# Side-chain preferences of a nanobody against a DUF1499 protein

The target is a DUF1499 domain-containing protein from the bacterial family Hyphomonadaceae. The binder is a nanobody (VHH) of 123 residues.

Target sequence: MLNMSLKTVALCCASSLLLMACATTPAPAGDWLSFATLEPGLPTNRALACDPDICLAADASRPTATYDVSAKAVAAALLKLEPSADFRTEANGDIRARYVDTTAILRFRDDVDVLIRPVTDTSAKVAIYSRSRVGLSDLGKNGARIEALEKDLVTEFAG

Starting nanobody: EVQLVESGGGLVQPGRSLTLSCAASGFTFSESLMGWYRQAPGKQRELVAAIWFTIAYYADSVKGRFTISRDNAKNSIYLQMNSLRPEDTALYYCAKQRDRGNWVRLTGPYDYWGQGTQVTVSS

Backbone model:
């Protein structure tokens, strides 16, 4: 009985499909990142800003930013900056956002997930996970994106 | 059955104001993403403004002039249109996305549409 040809075909097809799926398939809309269980791995093509009370399974590379505005005000600012983002409310009051950022020059697609946690009625903290879909190194791009987003949010609150 | 009924359109002079209303029924209104679209003759339909809870989005062409709001007690959204220009002339539609569980995307797609209300800005 020849089981090797079926396994070989499945392996080749699986390899080709995995490569094409990684390059072309977005994450499903119903499967949201869990910050609580996130294990980001090596930071060569990703960056995380998070606190231990949000990211229970990860060592954050930097703390969350905290803002003197409500979680809903942060969400409104983020919506202006990223109009194509998906938004979701959580039962515990957190607001989630997710979007894909494409660089104009290199056309790489990076996934960005945001968790906005109300701290008080007039303050919130913001966790951000940014990672490249492909490539071994992002040349610091994902970390720079987090810093740029945090700065842009401050600008939106002033205006 | 989802129903969206627009009203408040009309003929106005440039620089004047109008308020559009959209009465909604057949779904949980307070959690839904609602939007205003417009379609000028010969052009594609474009998103003008959207609202989710109290979080609002505006197209660049209307920022500072238009305000979207919602009244959950009346199951209605509104579009306050100030400083109207001839290029605001269009058929204005109220729109709603289908339910996707607990998440939304303000840029679309939208699945339910009203009949539209005409806004004409002319001398």
């Amino acid at each position: 009985m020849l089981n090797m040809s079926l396994k070989t075909v499945a392996l080749c097809c699986a390899s080709s499909l995995l490569l094409m799926a990684c390059a072309t398939t977005p994450a499903p809309a119903g499967d949201w990142l869990s910050f609580a269980t996130l294990e980001p791995g090596l930071p060569t093509n990703r960056a995380l800003a998070c606190d231990p009370d949000i990211c229970l399974a990860a060592d954050a590379s930097r703390p969350t930013a905290t803002y003197d505005v409500s979680a809903k005000a942060v969400a409104a600012a983020l919506l202006k900056l990223e109009p194509s983002a998906d938004f979701r409310t959580e039962a515990n009051g957190d607001i989630r956002a997710r979007y894909v950022d494409t660089t104009a020059i290199l056309r790489f697609r990076d996934d960005v997930d945001v968790l906005i946690r109300p701290v008080t009625d007039t303050s919130a903290k913001v966790a951000i996970y940014s990672r490249s879909r492909v490539g071994l190194s992002d040349l610091g791009k994902n970390g720079a994106r987090i810093e740029a987003l945090e700065k842009d949010l401050v600008t939106e609150f002033a205006g | 059955e989802v129903q969206l009924v627009e009203s408040g359109g009309g003929l106005v002079q440039p620089g004047r104001s109008l308020t559009l209303s959209c009465a909604a029924s057949g779904f949980t209104f307070s959690e839904s993403l609602m939007g205003w679209y417009r379609q000028a003759p010969g052009k594609q339909r474009e998103l003008v403004a959207a609202i989710w809870f109290t979080i609002a989005y505006y197209a660049d062409s209307v920022k500072g002039r238009f305000t979207i709001s919602r009244d959950n007690a009346k199951n209605s959204i509104y579009l306050q249109m100030n400083s109207l220009r001839p290029e605001d002339t269009a058929l204005y539609y109220c729109a709603k996305q289908r339910d996707r569980g607990n998440w939304v995307r303000l840029t679309g797609p939208y699945d339910y549409w009203g009949q539209g209300t005409q806004v004409t800005v002319s001398s």

The site on the target combines a helix (K72, A75, A76, L79), strand residues (D86 to T89, and R98) and loop residues (W32, P83 to A85). The nanobody meets it with two loops, CDR2 and CDR3. Numbering is sequential along each chain and follows no antibody scheme.

All structures and outcomes here come from computational prediction, and none is measured. Each step makes one or two swaps in the reference, the best design up to that point, and is compared with it.

## CDR2 and CDR3 along the strand and helix

In step 1, the binder bearing F53->L is predicted to stick to the target better than the starting design. In CDR2, F53 rests against the target's T89, whereas leucine only grazes it. The reduced contact does not explain the gain, though it suggests that the ring is dispensable. This variant becomes the reference.

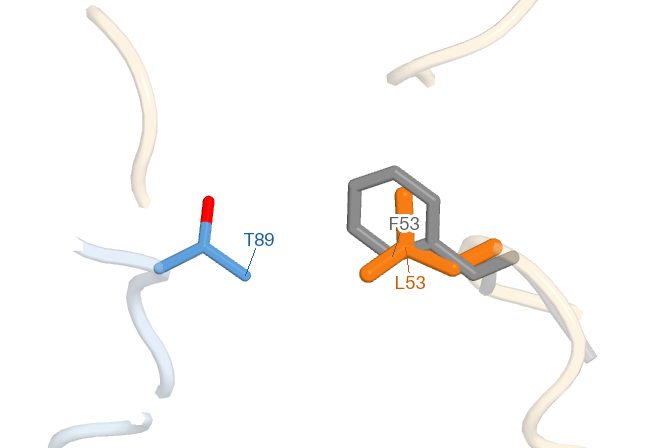
F53->L beside the target's T89, with the old side chain in gray, the new one in orange and the target in blue. These views use one predicted model apiece and draw its polar contacts as dashes; the text goes by what most predictions agree on, which may be fewer bonds.

Step 2 combines W52->R with R105->Y, and the variant is predicted to engage the target far less strongly than the reference. W52 lies across the target's F87, R88 and T89, while R105 touches S84 and forms a salt bridge with D86. The variant cannot be placed reliably. Losing either the broad aromatic surface or the charge pair could be responsible, and neither swap is kept.

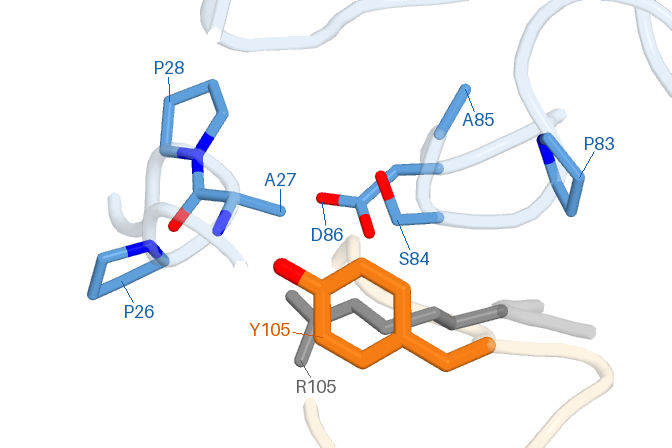
R105->Y, with the variant laid onto the earlier pose, near target residues P26 to P28 and P83 to D86.

Step 3 sets Y57->W and L106->Y against the reference: far weaker predicted binding. Both original residues face the target's L79, Y57 marginally and L106 in direct contact. Two larger side chains may crowd the helix, but no dependable model of the complex is available to show this. Both swaps are dropped.

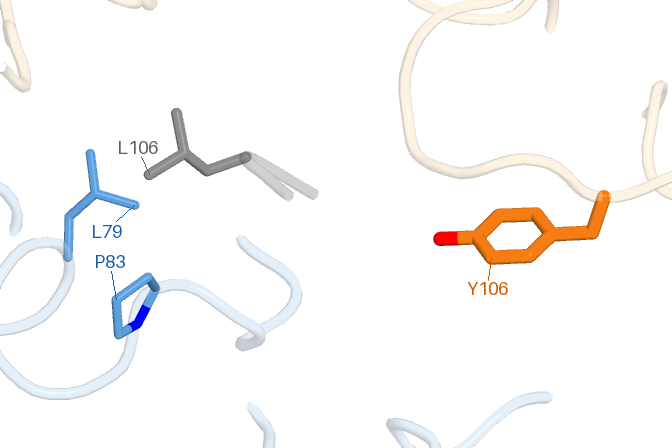
L106->Y, with the variant superimposed on the earlier pose, beside the target's L79 and P83.

## CDR3 around F87 and R88 of the target

Step 4, V104->L, gives a much worse binder in the prediction. Both residues lean on the target's F87 and share a backbone-to-backbone hydrogen bond with it, so the contacts do not account for the loss. Valine, shorter and branched at its beta carbon, may better suit a snug, strand-like pairing. V104 stays.

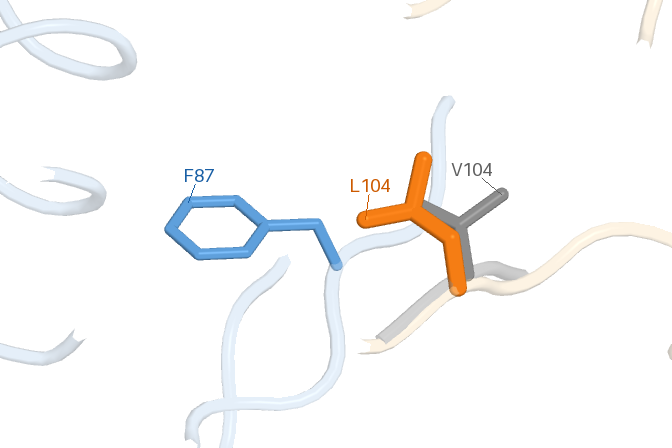
V104->L against the target's F87.

With L106->W, in step 5, the binder is expected to hold the target less well than the reference. Tryptophan keeps the contact with the target's L79 and reaches F87, and the binder's N102 gains a backbone hydrogen bond with T89. However, T107 leaves the target's P83, and R105 comes near the like charge of the target's R98. The bulky indole may fit only by displacing its neighbours, and it is not retained.

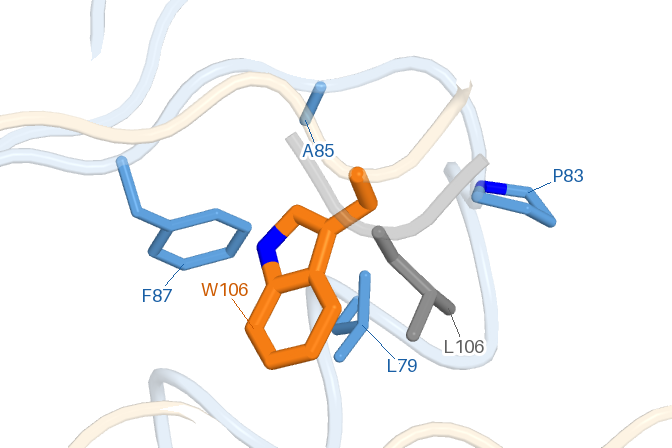
L106->W among the target's L79, P83, A85 and F87.

The N102->Y variant of step 6 is modelled as engaging the target less strongly than the reference. Asparagine sits against the target's R88, while tyrosine merely brushes F87 and R88. The loop thus seems to carry a large ring with no surface to settle on. The reference is unchanged.

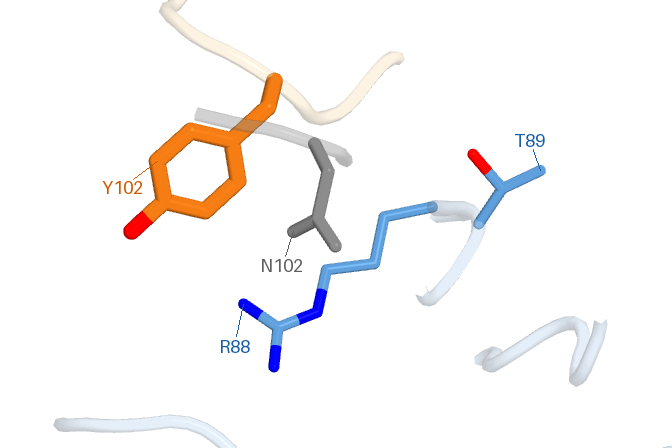
N102->Y near the target's R88 and T89.

## The helix face and the adjoining strand

Step 7 compares T54->D with the reference: about equivalent in predicted binding. Threonine scarcely reaches the target's K72, and aspartate forms a salt bridge with it. An exposed ion pair often repays little more than the cost of shedding water, which may be the case here. The swap is not carried forward.

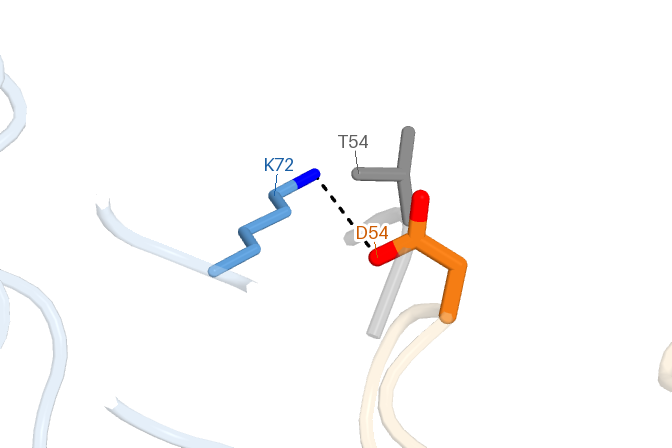
T54->D beside the target's K72.

Step 8, I55->L together with N102->G, yields a better predicted binder. In the reference, I55 touches the target's A76, whereas leucine reaches A75, L79 and F87, a hydrophobic patch spanning helix and strand. Glycine gives up the close contact of N102 with the target's R88 but allows more backbone conformations. Better packing, a more relaxed CDR3 or both could contribute, and the effects cannot be separated. Both swaps enter the reference.

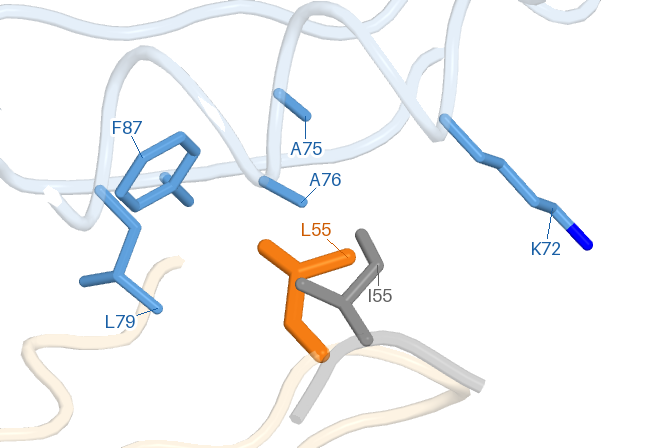
I55->L with the target's K72, A75, A76, L79 and F87.

In step 9, the binder carrying R105->H is predicted to stick far less well than the reference. Arginine forms a salt bridge with the target's D86, lies against S84 and hydrogen-bonds to its backbone. The variant has no trustworthy placement. Histidine is shorter and mostly uncharged at neutral pH, so it probably cannot replace these interactions. Arginine is retained.

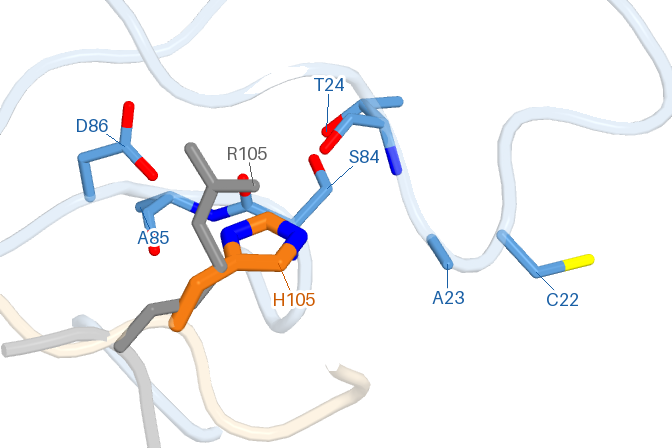
R105->H with target residues C22 to T24 and S84 to D86.

The variant with W52->Q and L53->T, step 10, is computed to engage the target much less strongly than the reference, and its position on the target is uncertain. W52 covers the target's F87 to T89, while L53 hardly meets T89. Loss of the tryptophan is therefore the likelier cause, although here, as in step 2, a second swap clouds the inference. The pair is discarded.

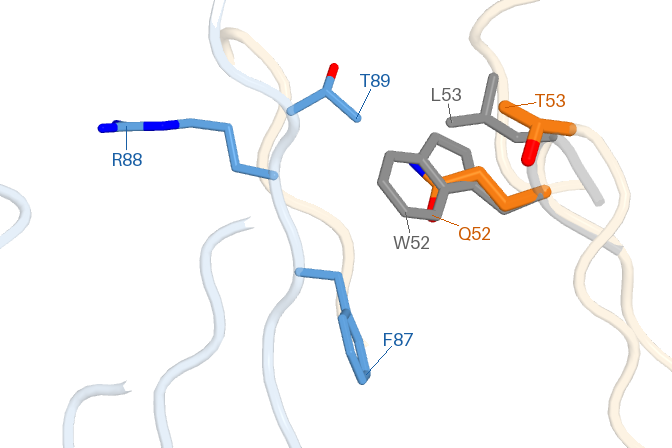
W52->Q and L53->T, with the variant laid onto the earlier pose, beside the target's F87, R88 and T89.

## The target loop at P83

Step 11 weighs T107->V against the reference: roughly equal predicted affinity. Threonine touches the target's P83 and hydrogen-bonds to its backbone. Valine, similar in shape but lacking the hydroxyl, touches P83 and S84. Elsewhere, W103 gains the target's A29, and R105 exchanges its packing against S84 for P26. The hydrogen bond appears dispensable or compensated, and the reference keeps threonine.

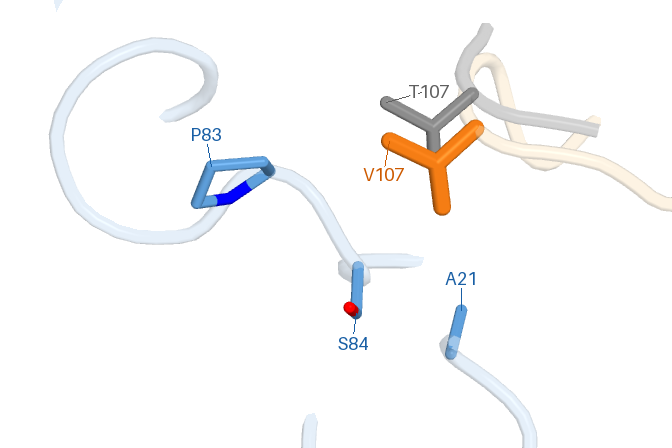
T107->V near the target's A21, P83 and S84.

Step 12, Y57->V with T107->N, gives a worse binder by prediction. Position 57 moves its contact from the target's P83 to L79, while N107 touches P83 and S84 and makes a backbone-to-backbone hydrogen bond with P83. The whole binder shifts: L55 trades the target's F87 for K72, W103 loses R88, and the target's K80 pairs with the binder's D60 but also approaches its K63. The new arrangement may cost more along the strand than it gains elsewhere. Neither swap is adopted.

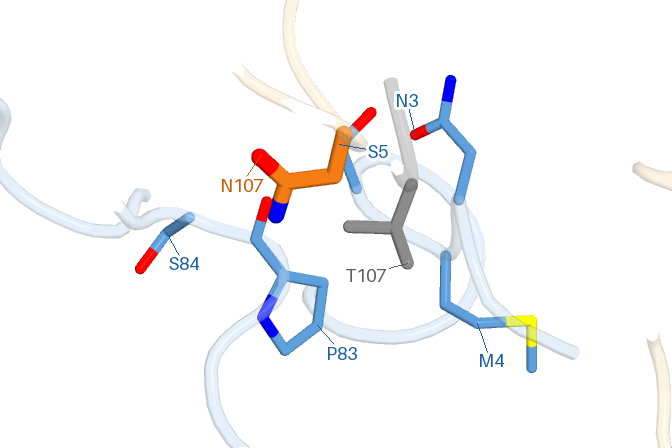
T107->N, with the old binder laid onto the new pose, near the target's N3 to S5, P83 and S84.

## The hydrophobic patch between helix and strand

In step 13, the binder bearing L55->W is expected to adhere far less well than the reference. Tryptophan still touches the target's A75 and F87 but loses L79. A rigid double ring is probably too large to settle between helix and strand as leucine does, and L55 remains.

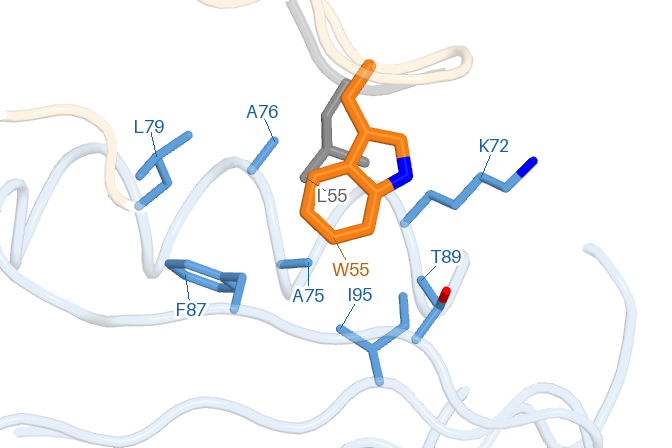
L55->W among target residues including A75, A76, L79 and F87.

Step 14 pairs L53->D with Y57->G, and the variant is modelled as engaging the target far less strongly than the reference. D53 forms a salt bridge with the target's K72, but G57 loses the tyrosine's contact with P83 and only skims L79. T107 also loses its hydrogen bond to P83, although L55 and W103 pick up the target's A76 and A29, respectively. Weaker support around P83 is a plausible cause, but the new charge may also carry a cost. Both swaps are set aside.

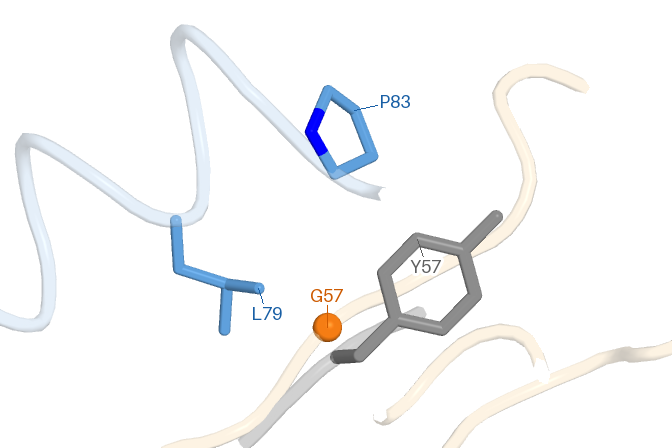
Y57->G beside the target's L79 and P83.

Step 15 sets L106->F against the reference: stronger predicted binding. Phenylalanine keeps the target's L79 and adds F87. Meanwhile L55 exchanges F87 for A76, and T107 loses its hydrogen bond to P83. Tryptophan reaches the same two residues in step 5, so the difference may lie in size, with a single ring filling the space at less cost to its neighbours. F106 joins the reference.

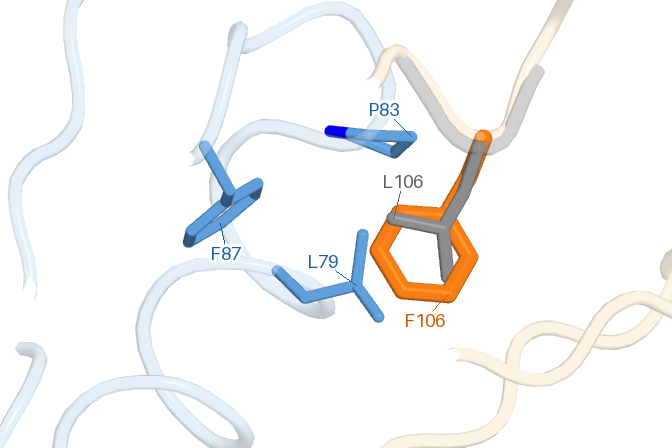
L106->F, with the old binder laid onto the new pose, beside the target's L79, P83 and F87.

## CDR3 against W32 and D86 of the target

Step 16, G102->W with W103->L, produces a far worse predicted binder. In the reference, G102 makes only glancing contact with the target's F87 and R88, while W103 spreads over W32, D86 and R88. No reliable binding mode emerges for the variant. Bulk at 102 may be unwelcome, as step 6 suggests, and leucine may be too short for the surface under 103. Neither swap is kept.

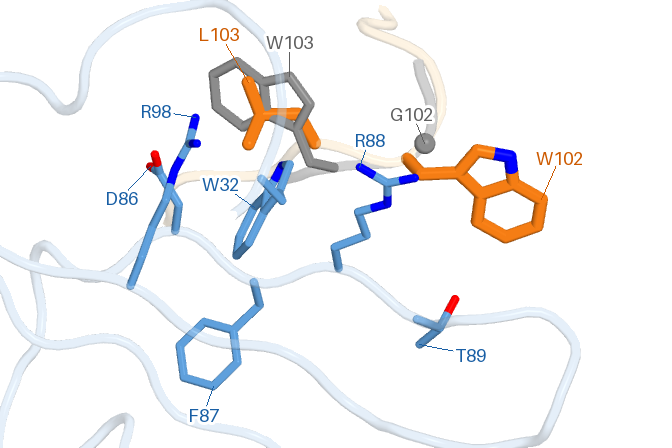
G102->W and W103->L with the target's W32, D86 to T89 and R98.

In step 17, the binder bearing W103->R is predicted to stick about as well as the reference. Arginine keeps the contacts with the target's W32 and D86, loses R88 and adds a salt bridge to D86. Its long chain and flat, charged tip seem to compensate for the missing indole. The reference retains W103.

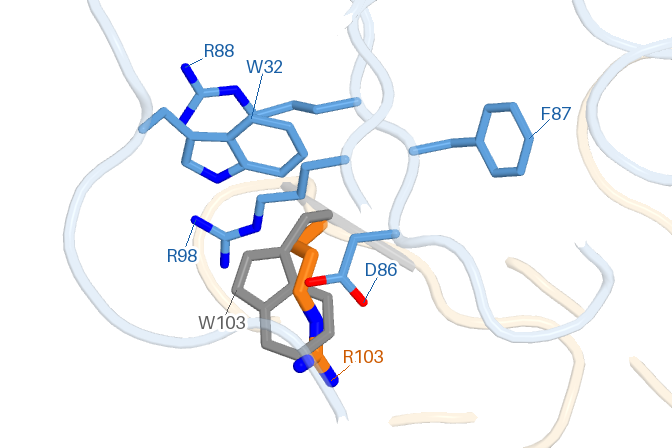
W103->R among the target's W32, D86, F87, R88 and R98.

## The interface as a whole

The best design of the series is that of step 15. It carries F53->L, I55->L, N102->G and L106->F, and its predicted binding is far better than that of the starting nanobody, with a confidently modelled interface.

Final nanobody: EVQLVESGGGLVQPGRSLTLSCAASGFTFSESLMGWYRQAPGKQRELVAAIWLTLAYYADSVKGRFTISRDNAKNSIYLQMNSLRPEDTALYYCAKQRDRGGWVRFTGPYDYWGQGTQVTVSS

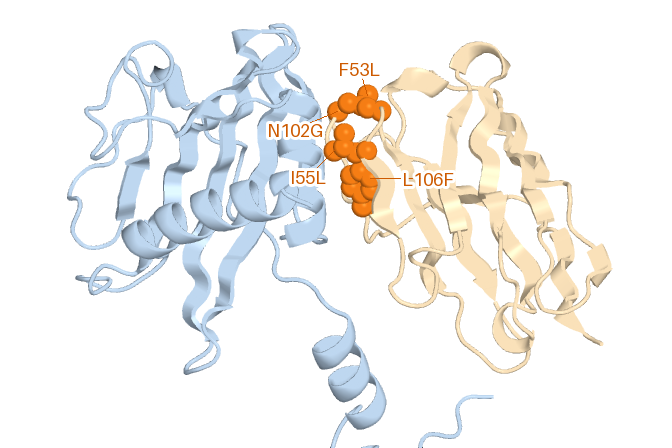
The whole final complex, with the target in pale blue, the binder in pale orange and the side chains that differ from the start as orange spheres.

The predictions favor a binder that covers the target's hydrophobic patch with side chains of matched size: phenylalanine at 106 over L79 and F87, and leucine at 55 against the helix. Along the strand they favor valine at 104, paired with the backbone of F87, and arginine at 105, paired with D86. W52 on the strand and Y57 on P83 also appear worth keeping, although each is changed only alongside another residue. Leucine is preferred to phenylalanine at 53, while the gain with glycine at 102 and leucine at 55 is established only for the pair.

There is some latitude at 103 (tryptophan or arginine), 107 (threonine or valine) and 54 (threonine or aspartate). The predictions disfavor tryptophan at 55 or 106, leucine at 104, histidine at 105 and large rings at 102. No variant with an added salt bridge improves on its reference, so at this site they point to preserving the existing charge pair and refining the hydrophobic fit around it.